Engineer: The target is arsenate reductase from Flavobacteriales: MKNITILHNPKCTKSRCVLDWLSQNSYQIDIKEYMKIPLSAEELKTVLRQLILKPKDILRSKEKDYIDFVRGNYNNDEELIHFMIRFPKLIERPIVLWQGGGVLARPLENLVNELQQNK

The starting nanobody, numbered sequentially rather than by an antibody scheme, is: QVQLVESGGGLVQAGGSLRLSCAASGFISENDHMAWYRQAPGKEREWVAAIRLNSGLTRYADSVKGRFTISRDNAKNTVYLQMNSLKPEDTAVYYCNVVRLINVFTSTEYWGQGTQVTVSA

In silico complex, binder last:
Amino acid sequence: MKNITILHNPKCTKSRCVLDWLSQNSYQIDIKEYMKIPLSAEELKTVLRQLILKPKDILRSKEKDYIDFVRGNYNNDEELIHFMIRFPKLIERPIVLWQGGGVLARPLENLVNELQQNK
Amino acid sequence: QVQLVESGGGLVQAGGSLRLSCAASGFISENDHMAWYRQAPGKEREWVAAIRLNSGLTRYADSVKGRFTISRDNAKNTVYLQMNSLKPEDTAVYYCNVVRLINVFTSTEYWGQGTQVTVSA
Repeated sequence: MKNITILHNPKCTKSRCVLDWLSQNSYQIDIKEYMKIPLSAEELKTVLRQLILKPKDILRSKEKDYIDFVRGNYNNDEELIHFMIRFPKLIERPIVLWQGGGVLARPLENLVNELQQNK
Repeated sequence: QVQLVESGGGLVQAGGSLRLSCAASGFISENDHMAWYRQAPGKEREWVAAIRLNSGLTRYADSVKGRFTISRDNAKNTVYLQMNSLKPEDTAVYYCNVVRLINVFTSTEYWGQGTQVTVSA
């Protein structure tokens, strides 16, 4: 059984749903509560490479922190990444990672489809 | 250590095609990710396309989607970028990139020296 890491926000219903699914399917789960212990910029870059996504693809742009402090104040992905680690609420969740892959598990079916490819 | 050598750049007229190659020497894991980036004069390096080696999953920047195709030959440790319908704004130095995961939060990157693509009007 492979180790699965979830970037988890316990206040998010979808994040809890994905964690429950992983638990019921006997995965060995590492939980990263990124709101309590933020990712570094280098860690978020690694996460984005595993997802094959740009920071804007996991940006929660309707959040007050984005509107008030971030919108219009960056010129490139590097700058946006630094804002997203400073304001962790801007990171869409849940994100699920494993060695050599990862997915934004929103909806849960994204995760199920990706894990079936490792058969 | 991984060494990356790009080739296939050159001068082409708008609407033309080029195929870039990135040959990797040294060990490449199926868990590694390979990508193409480009940098035009006076601009920041930007991501163009990526491929996940273990699944073949590909993604493209919006500016090249439908025109560029990334592919792999794992037996030769080589990734290709087929560039069709080229535009003058595609003029840039194109770089190959490998991301090696140490764990899900930690990686090392390797970069090639780049190959020039020039698209004339």

Analyst: None of these binders has been made or tested, so structures and outcomes alike are computed predictions.

Engineer: What happens with H33A in CDR1, plus V99I and N103G in CDR3?

Analyst: That mutant is predicted to bind worse, so the starting design remains the incumbent. Binder H33 hydrogen-bonds to the backbone of target R49 and rests against Q50, and alanine does neither. I99 meets target R49 as valine does, and position 103 stays marginal. Binder D62 also loses its salt bridge to target K56. The missing histidine is the likeliest cause, though it isn't isolated.

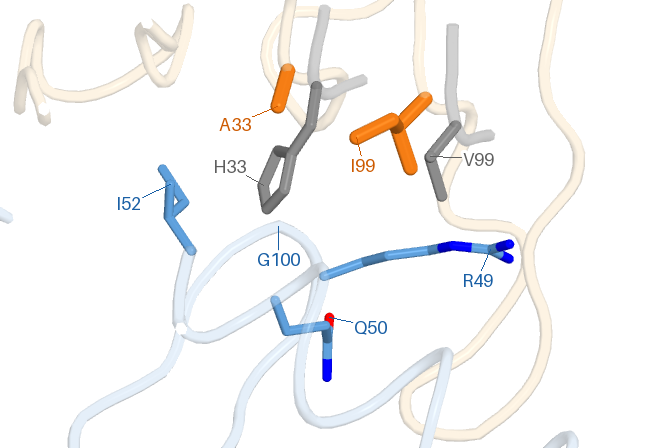
H33A and V99I near target R49, Q50, I52 and G100, with old side chains gray, new ones orange and target residues blue. Here and below, any dashes link polar atoms that lie close in one sampled model; the description keeps to bonds found in a majority of the models.

Engineer: And N54S in CDR2, with I102D and E109D in CDR3?

Analyst: It is about as likely to bind, by the model, and the incumbent stays. Serine preserves the hydrogen bond to the backbone of target G100, and aspartate preserves the salt bridge to target R49, with less packing. Position 102 only grazes the target either way. Binder D62's salt bridge disappears again, which suggests it isn't decisive.

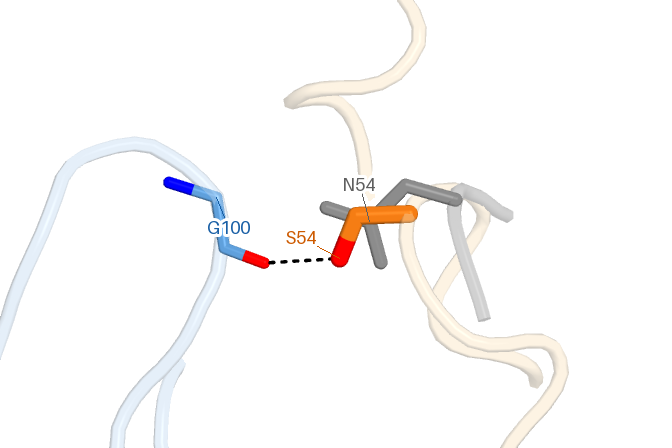
N54S beside target G100.

Engineer: How about R52K in CDR2 and T106I in CDR3?

Analyst: The pair is expected to hurt and is dropped. Binder R52 forms a salt bridge with target E114 while hydrogen-bonding to the target backbone at Q50 and G102. Lysine has the charge without arginine's branched donor group, and keeps only the salt bridge. Binder W47, N54 and D62 lose contacts too, although S107 gains some. Position 106 remains peripheral.

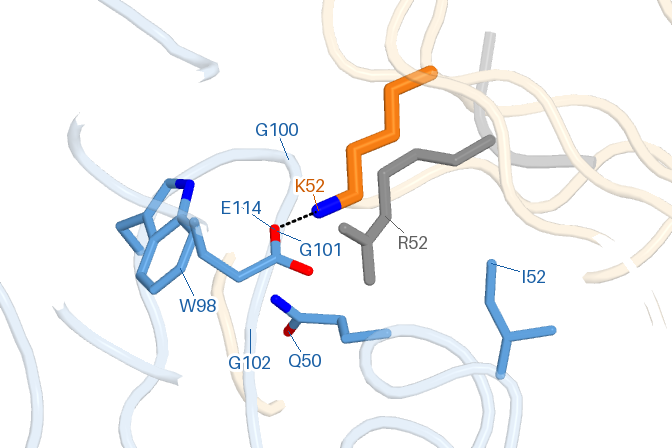
R52K among target Q50, I52, G102 and E114.

Engineer: What about I102P, V104F and F105Y, all in CDR3?

Analyst: This mutant is far inferior by the score. Binder F105 nestles among target T5, L7, K32, L39, E43 and V47. Tyrosine retains only E43 of those, adding a backbone hydrogen bond to target T46. Its hydroxyl may suit this largely nonpolar pocket poorly. F104 keeps valine's partners, but its bulk or the rigid proline could also shift the loop.

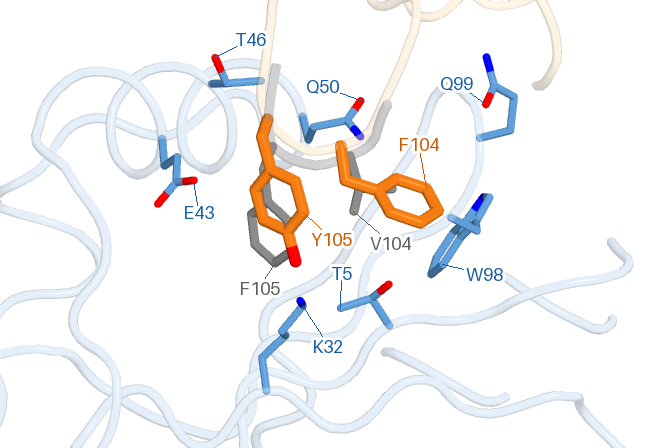
F105Y and V104F with target T5, K32, E43, T46 and W98.

Engineer: Suppose the changes are R52Q in CDR2, with L101Y and S107R in CDR3.

Analyst: Then the design is predicted to bind better, and becomes the incumbent. Where leucine lies only against target Q50, Y101 spreads across T46, R49, Q50 and G100. It also hydrogen-bonds to the backbone of target R49 and, through its own backbone, to Q99. R107 adds a salt bridge to target E42, though it sits near the positive R49. Together these gains seem to outweigh the loss of binder R52's bonds, which glutamine doesn't replace.

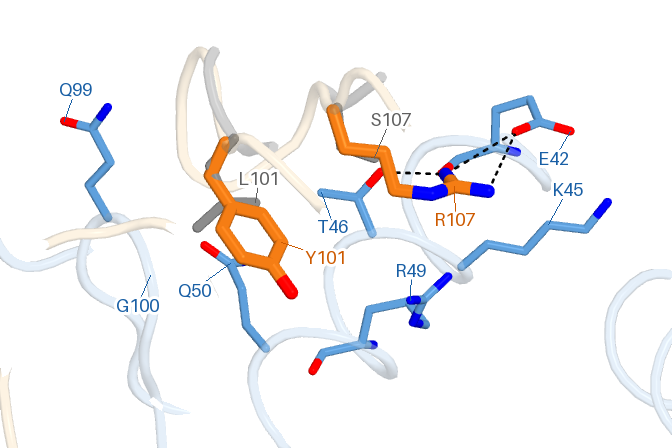
L101Y and S107R against target E42, T46, R49, Q50, Q99 and G100.

Engineer: From there, what do Q52R, V99I and Y101F do?

Analyst: They are expected to help, and all are carried forward. The restored arginine regains target Q50, G102 and E114. I99 presses on target R49, which valine only brushes in the preceding design. F101 loses tyrosine's hydrogen bond to that residue but covers the same surface, so the ring appears to matter more than the hydroxyl.

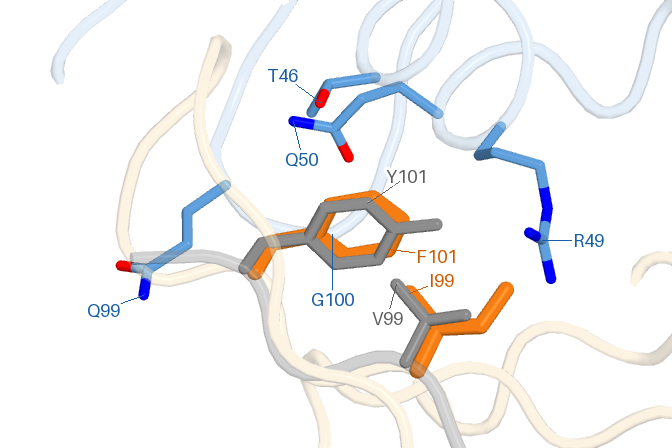
Y101F and V99I with target T46, R49, Q50, Q99 and G100.

Engineer: How do N54Y and L57A fare in CDR2?

Analyst: The mutant is less likely to bind, by the model, so neither is kept. N54 and L57 only skim the target, and their replacements make no lasting contact. Binder R52 also loses its packing against target G101. Such small differences explain the result only partly.

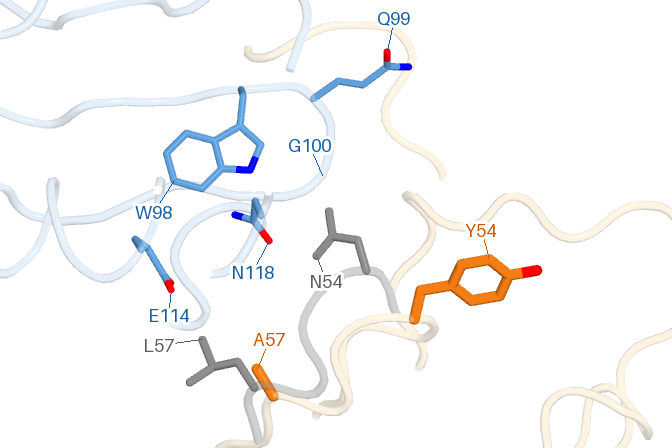
N54Y and L57A near target Q99, G100, E114 and N118.

Engineer: And V104H with F105Q in CDR3?

Analyst: That is predicted to bind far worse. In the incumbent, V104 lies against target T5, L97 and W98, while F105 fills the neighbouring pocket. Polar replacements plausibly suit these greasy surfaces badly. However, the mutant can't be placed reliably on the target, so its new contacts are unknown.

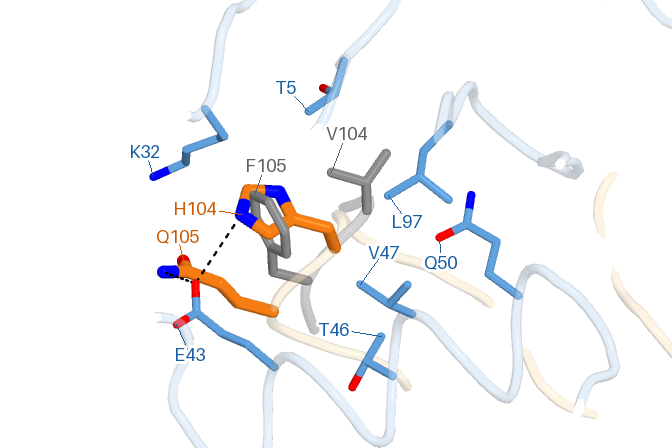
F105Q and V104H with target T5, K32, E43, V47 and L97.

Engineer: What comes of N31F and H33A in CDR1, together with R107S?

Analyst: They are expected to hurt badly, and the incumbent stands. F31 gives up asparagine's contact with target Q99. A33 loses histidine's hydrogen bonds to the target backbone at R49 and G100, along with its packing. S107 still bonds to target T46 but lacks the salt bridge to E42. The blame can't be divided, but both CDR1 positions let go of the target.

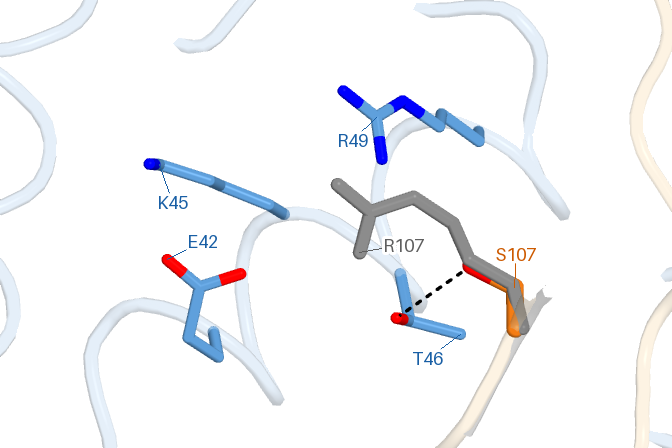
R107S beside target E42, K45, T46 and R49.

Engineer: What if N54S is paired with R107G?

Analyst: That mutant is superior by the score and takes over as incumbent. Position 54 remains marginal. Glycine surrenders arginine's bonds to target E42 and T46, but removes a positive charge near R49. Binder I102 and N103 gain backbone hydrogen bonds to target Q99 and Q50 respectively, while some contacts fade, including binder Y37's bond to target R49. Glycine may let CDR3 settle differently, though its effect isn't separated from serine's.

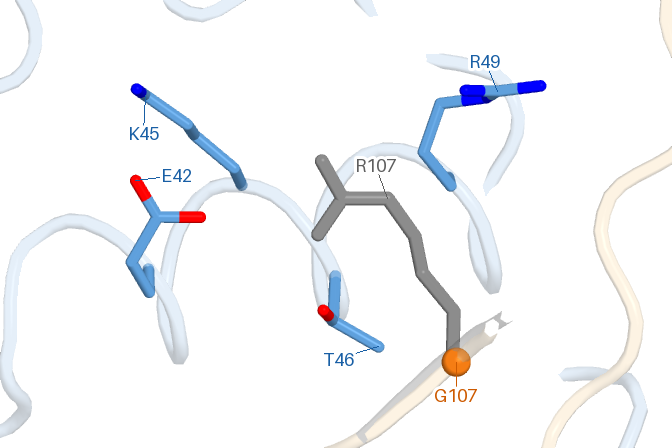
R107G beside target E42, K45, T46 and R49.

Engineer: On that design, how about N31Y in CDR1, with R52M and L57Y in CDR2?

Analyst: By the model, it is far less likely to bind. Methionine lies against target I52 and G101, but can't reproduce arginine's hydrogen bonds or its salt bridge to target E114. Y31 keeps the contact with target Q99 and Y57 gains one with target I52. Extra packing apparently doesn't compensate for the polar bonds here.

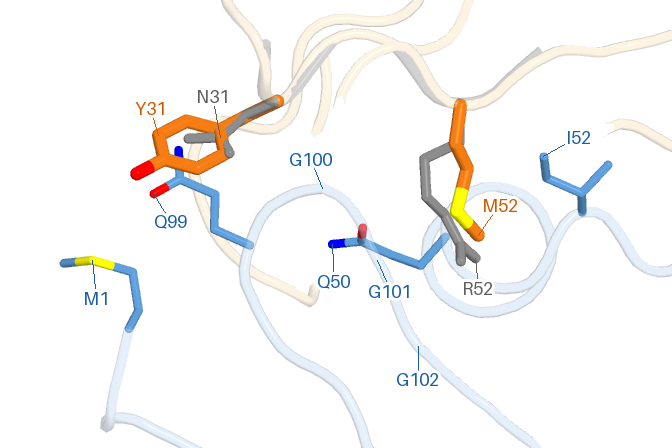
R52M and N31Y with target Q50, I52, Q99, G101 and G102.

Engineer: And S54N and L57T in CDR2, with I99L in CDR3?

Analyst: These are expected to hurt greatly, so they are set aside. Positions 54 and 57 hardly touch the target before or after, and leucine still meets target R49. Binder F101 loses its own contact with R49, and binder A50 parts from target I52. Leucine's different branching might disturb its neighbours, but the contacts don't explain so large a drop.

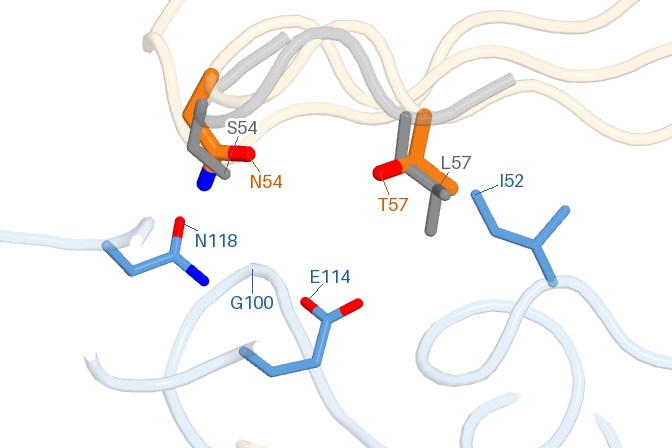
S54N and L57T near target I52, G100, E114 and N118.

Engineer: What about a change in each loop: N31D, R52G and F105V?

Analyst: The result is inferior to the incumbent by the score. Glycine removes binder R52's polar network, and valine reaches only target E43 in the pocket that phenylalanine fills. D31 keeps target Q99 and adds G100, so the other changes are the likelier culprits.

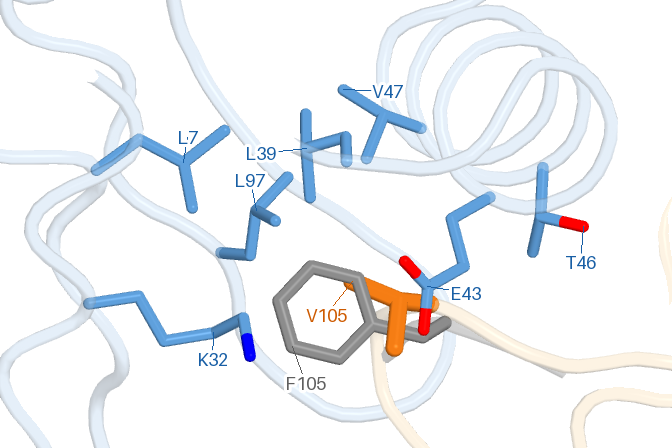
F105V among target L7, K32, L39, E43 and V47.

Engineer: How does L57V do alongside I99T and T106N?

Analyst: That mutant is predicted to bind much worse. The smaller, polar threonine scarcely reaches target R49, and binder N97 loses its hydrogen bond to the same residue. Binder D62 and N103 lose bonds as well. Since positions 57 and 106 have little contact to lose, weaker support around target R49 is a reasonable guess.

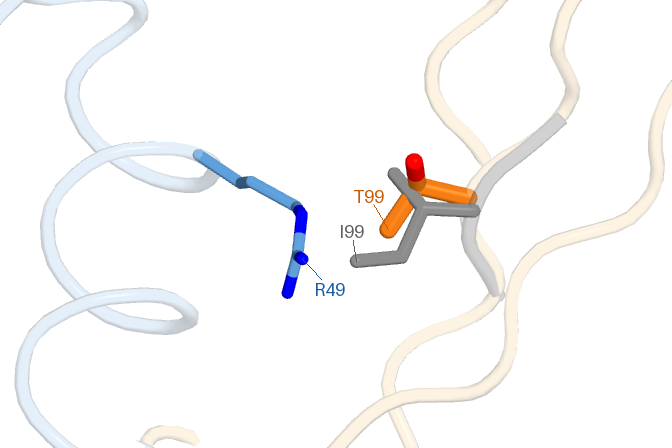
I99T beside target R49.

Engineer: And N31F with H33G, both in CDR1?

Analyst: It is much less likely to bind, by the model. F31 again loses target Q99, and glycine leaves only a faint contact with target R49 in place of histidine's bonds and packing. The backbone bonds from binder I102 and N103 vanish too, suggesting that CDR1 helps seat CDR3.

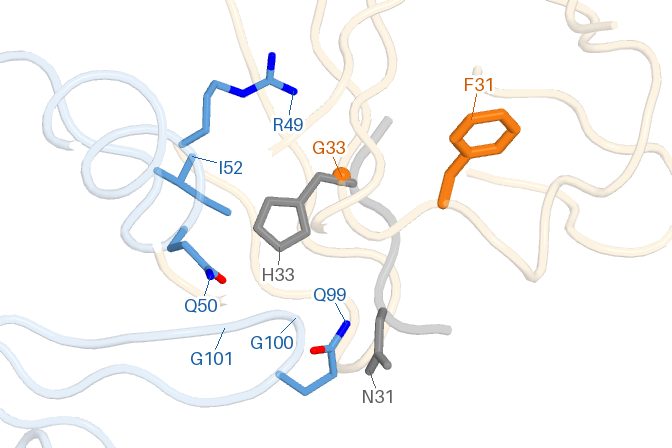
H33G and N31F with target R49, Q50, I52, Q99 and G100.

Engineer: What do A50D in CDR2 and G107Y in CDR3 bring?

Analyst: A mutant far inferior by the score, which isn't kept. Tyrosine adds packing against target T46 and R49 and a hydrogen bond to R49, while binder N97 loses its bond there. D50 still touches target I52, putting a charge against a nonpolar side chain. Either that mismatch or the tyrosine's bulk could be responsible.

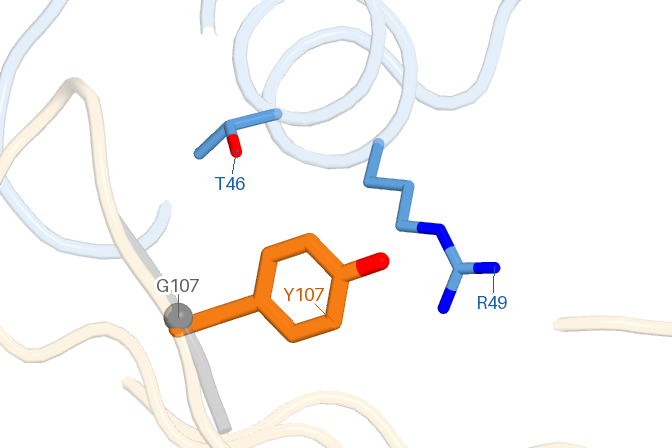
G107Y beside target T46 and R49.

Engineer: What about F101L and F105L in CDR3?

Analyst: They are expected to hurt severely, and the incumbent holds. L101 retains only target Q50, and L105 only target L39 and E43. Binder H33 also loses its hydrogen bonds. Leucine is hydrophobic too, so the broad, flat shape of one or both rings probably matters.

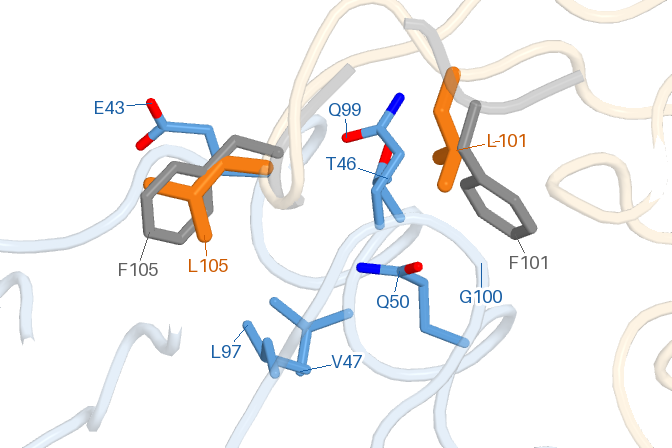
F105L and F101L with target E43, T46, V47, Q50, Q99 and G100.

Engineer: Which design comes out best overall?

Analyst: The incumbent carrying N54S, V99I, L101F and S107G, which is predicted to bind far better than the start and has a confidently modelled interface: QVQLVESGGGLVQAGGSLRLSCAASGFISENDHMAWYRQAPGKEREWVAAIRLSSGLTRYADSVKGRFTISRDNAKNTVYLQMNSLKPEDTAVYYCNVIRFINVFTGTEYWGQGTQVTVSA

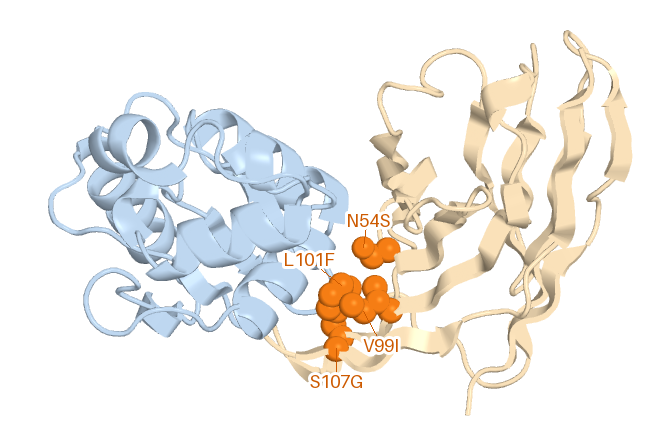
The whole final complex, with the target pale blue, the binder pale orange and side chains that differ from the start as orange spheres.

Engineer: So what does this target want from a binder?

Analyst: The predictions favor nonpolar side chains of particular shapes in CDR3. Binder F105 fills the pocket lined by target L7, L39 and V47, and V104 covers target L97 and W98. An aromatic ring at binder 101 spans target T46, R49, Q50 and G100. Binder I99 leans on target R49, which also takes a hydrogen bond from binder N97 and a salt bridge from an acidic side chain at 109.

They also favor polar groups that reach the target's exposed backbone: histidine at binder 33, and arginine at 52, which additionally pairs with target E114. Small residues at binder 50, 54 and 107 complete the best design, though the evidence for them is weaker.

Because the changes come in groups, the cautions are inferences. The predictions argue against shrinking binder H33 or either CDR3 phenylalanine, making 99, 104 or 105 polar, placing a charge at 50, and giving up R52 without gains elsewhere.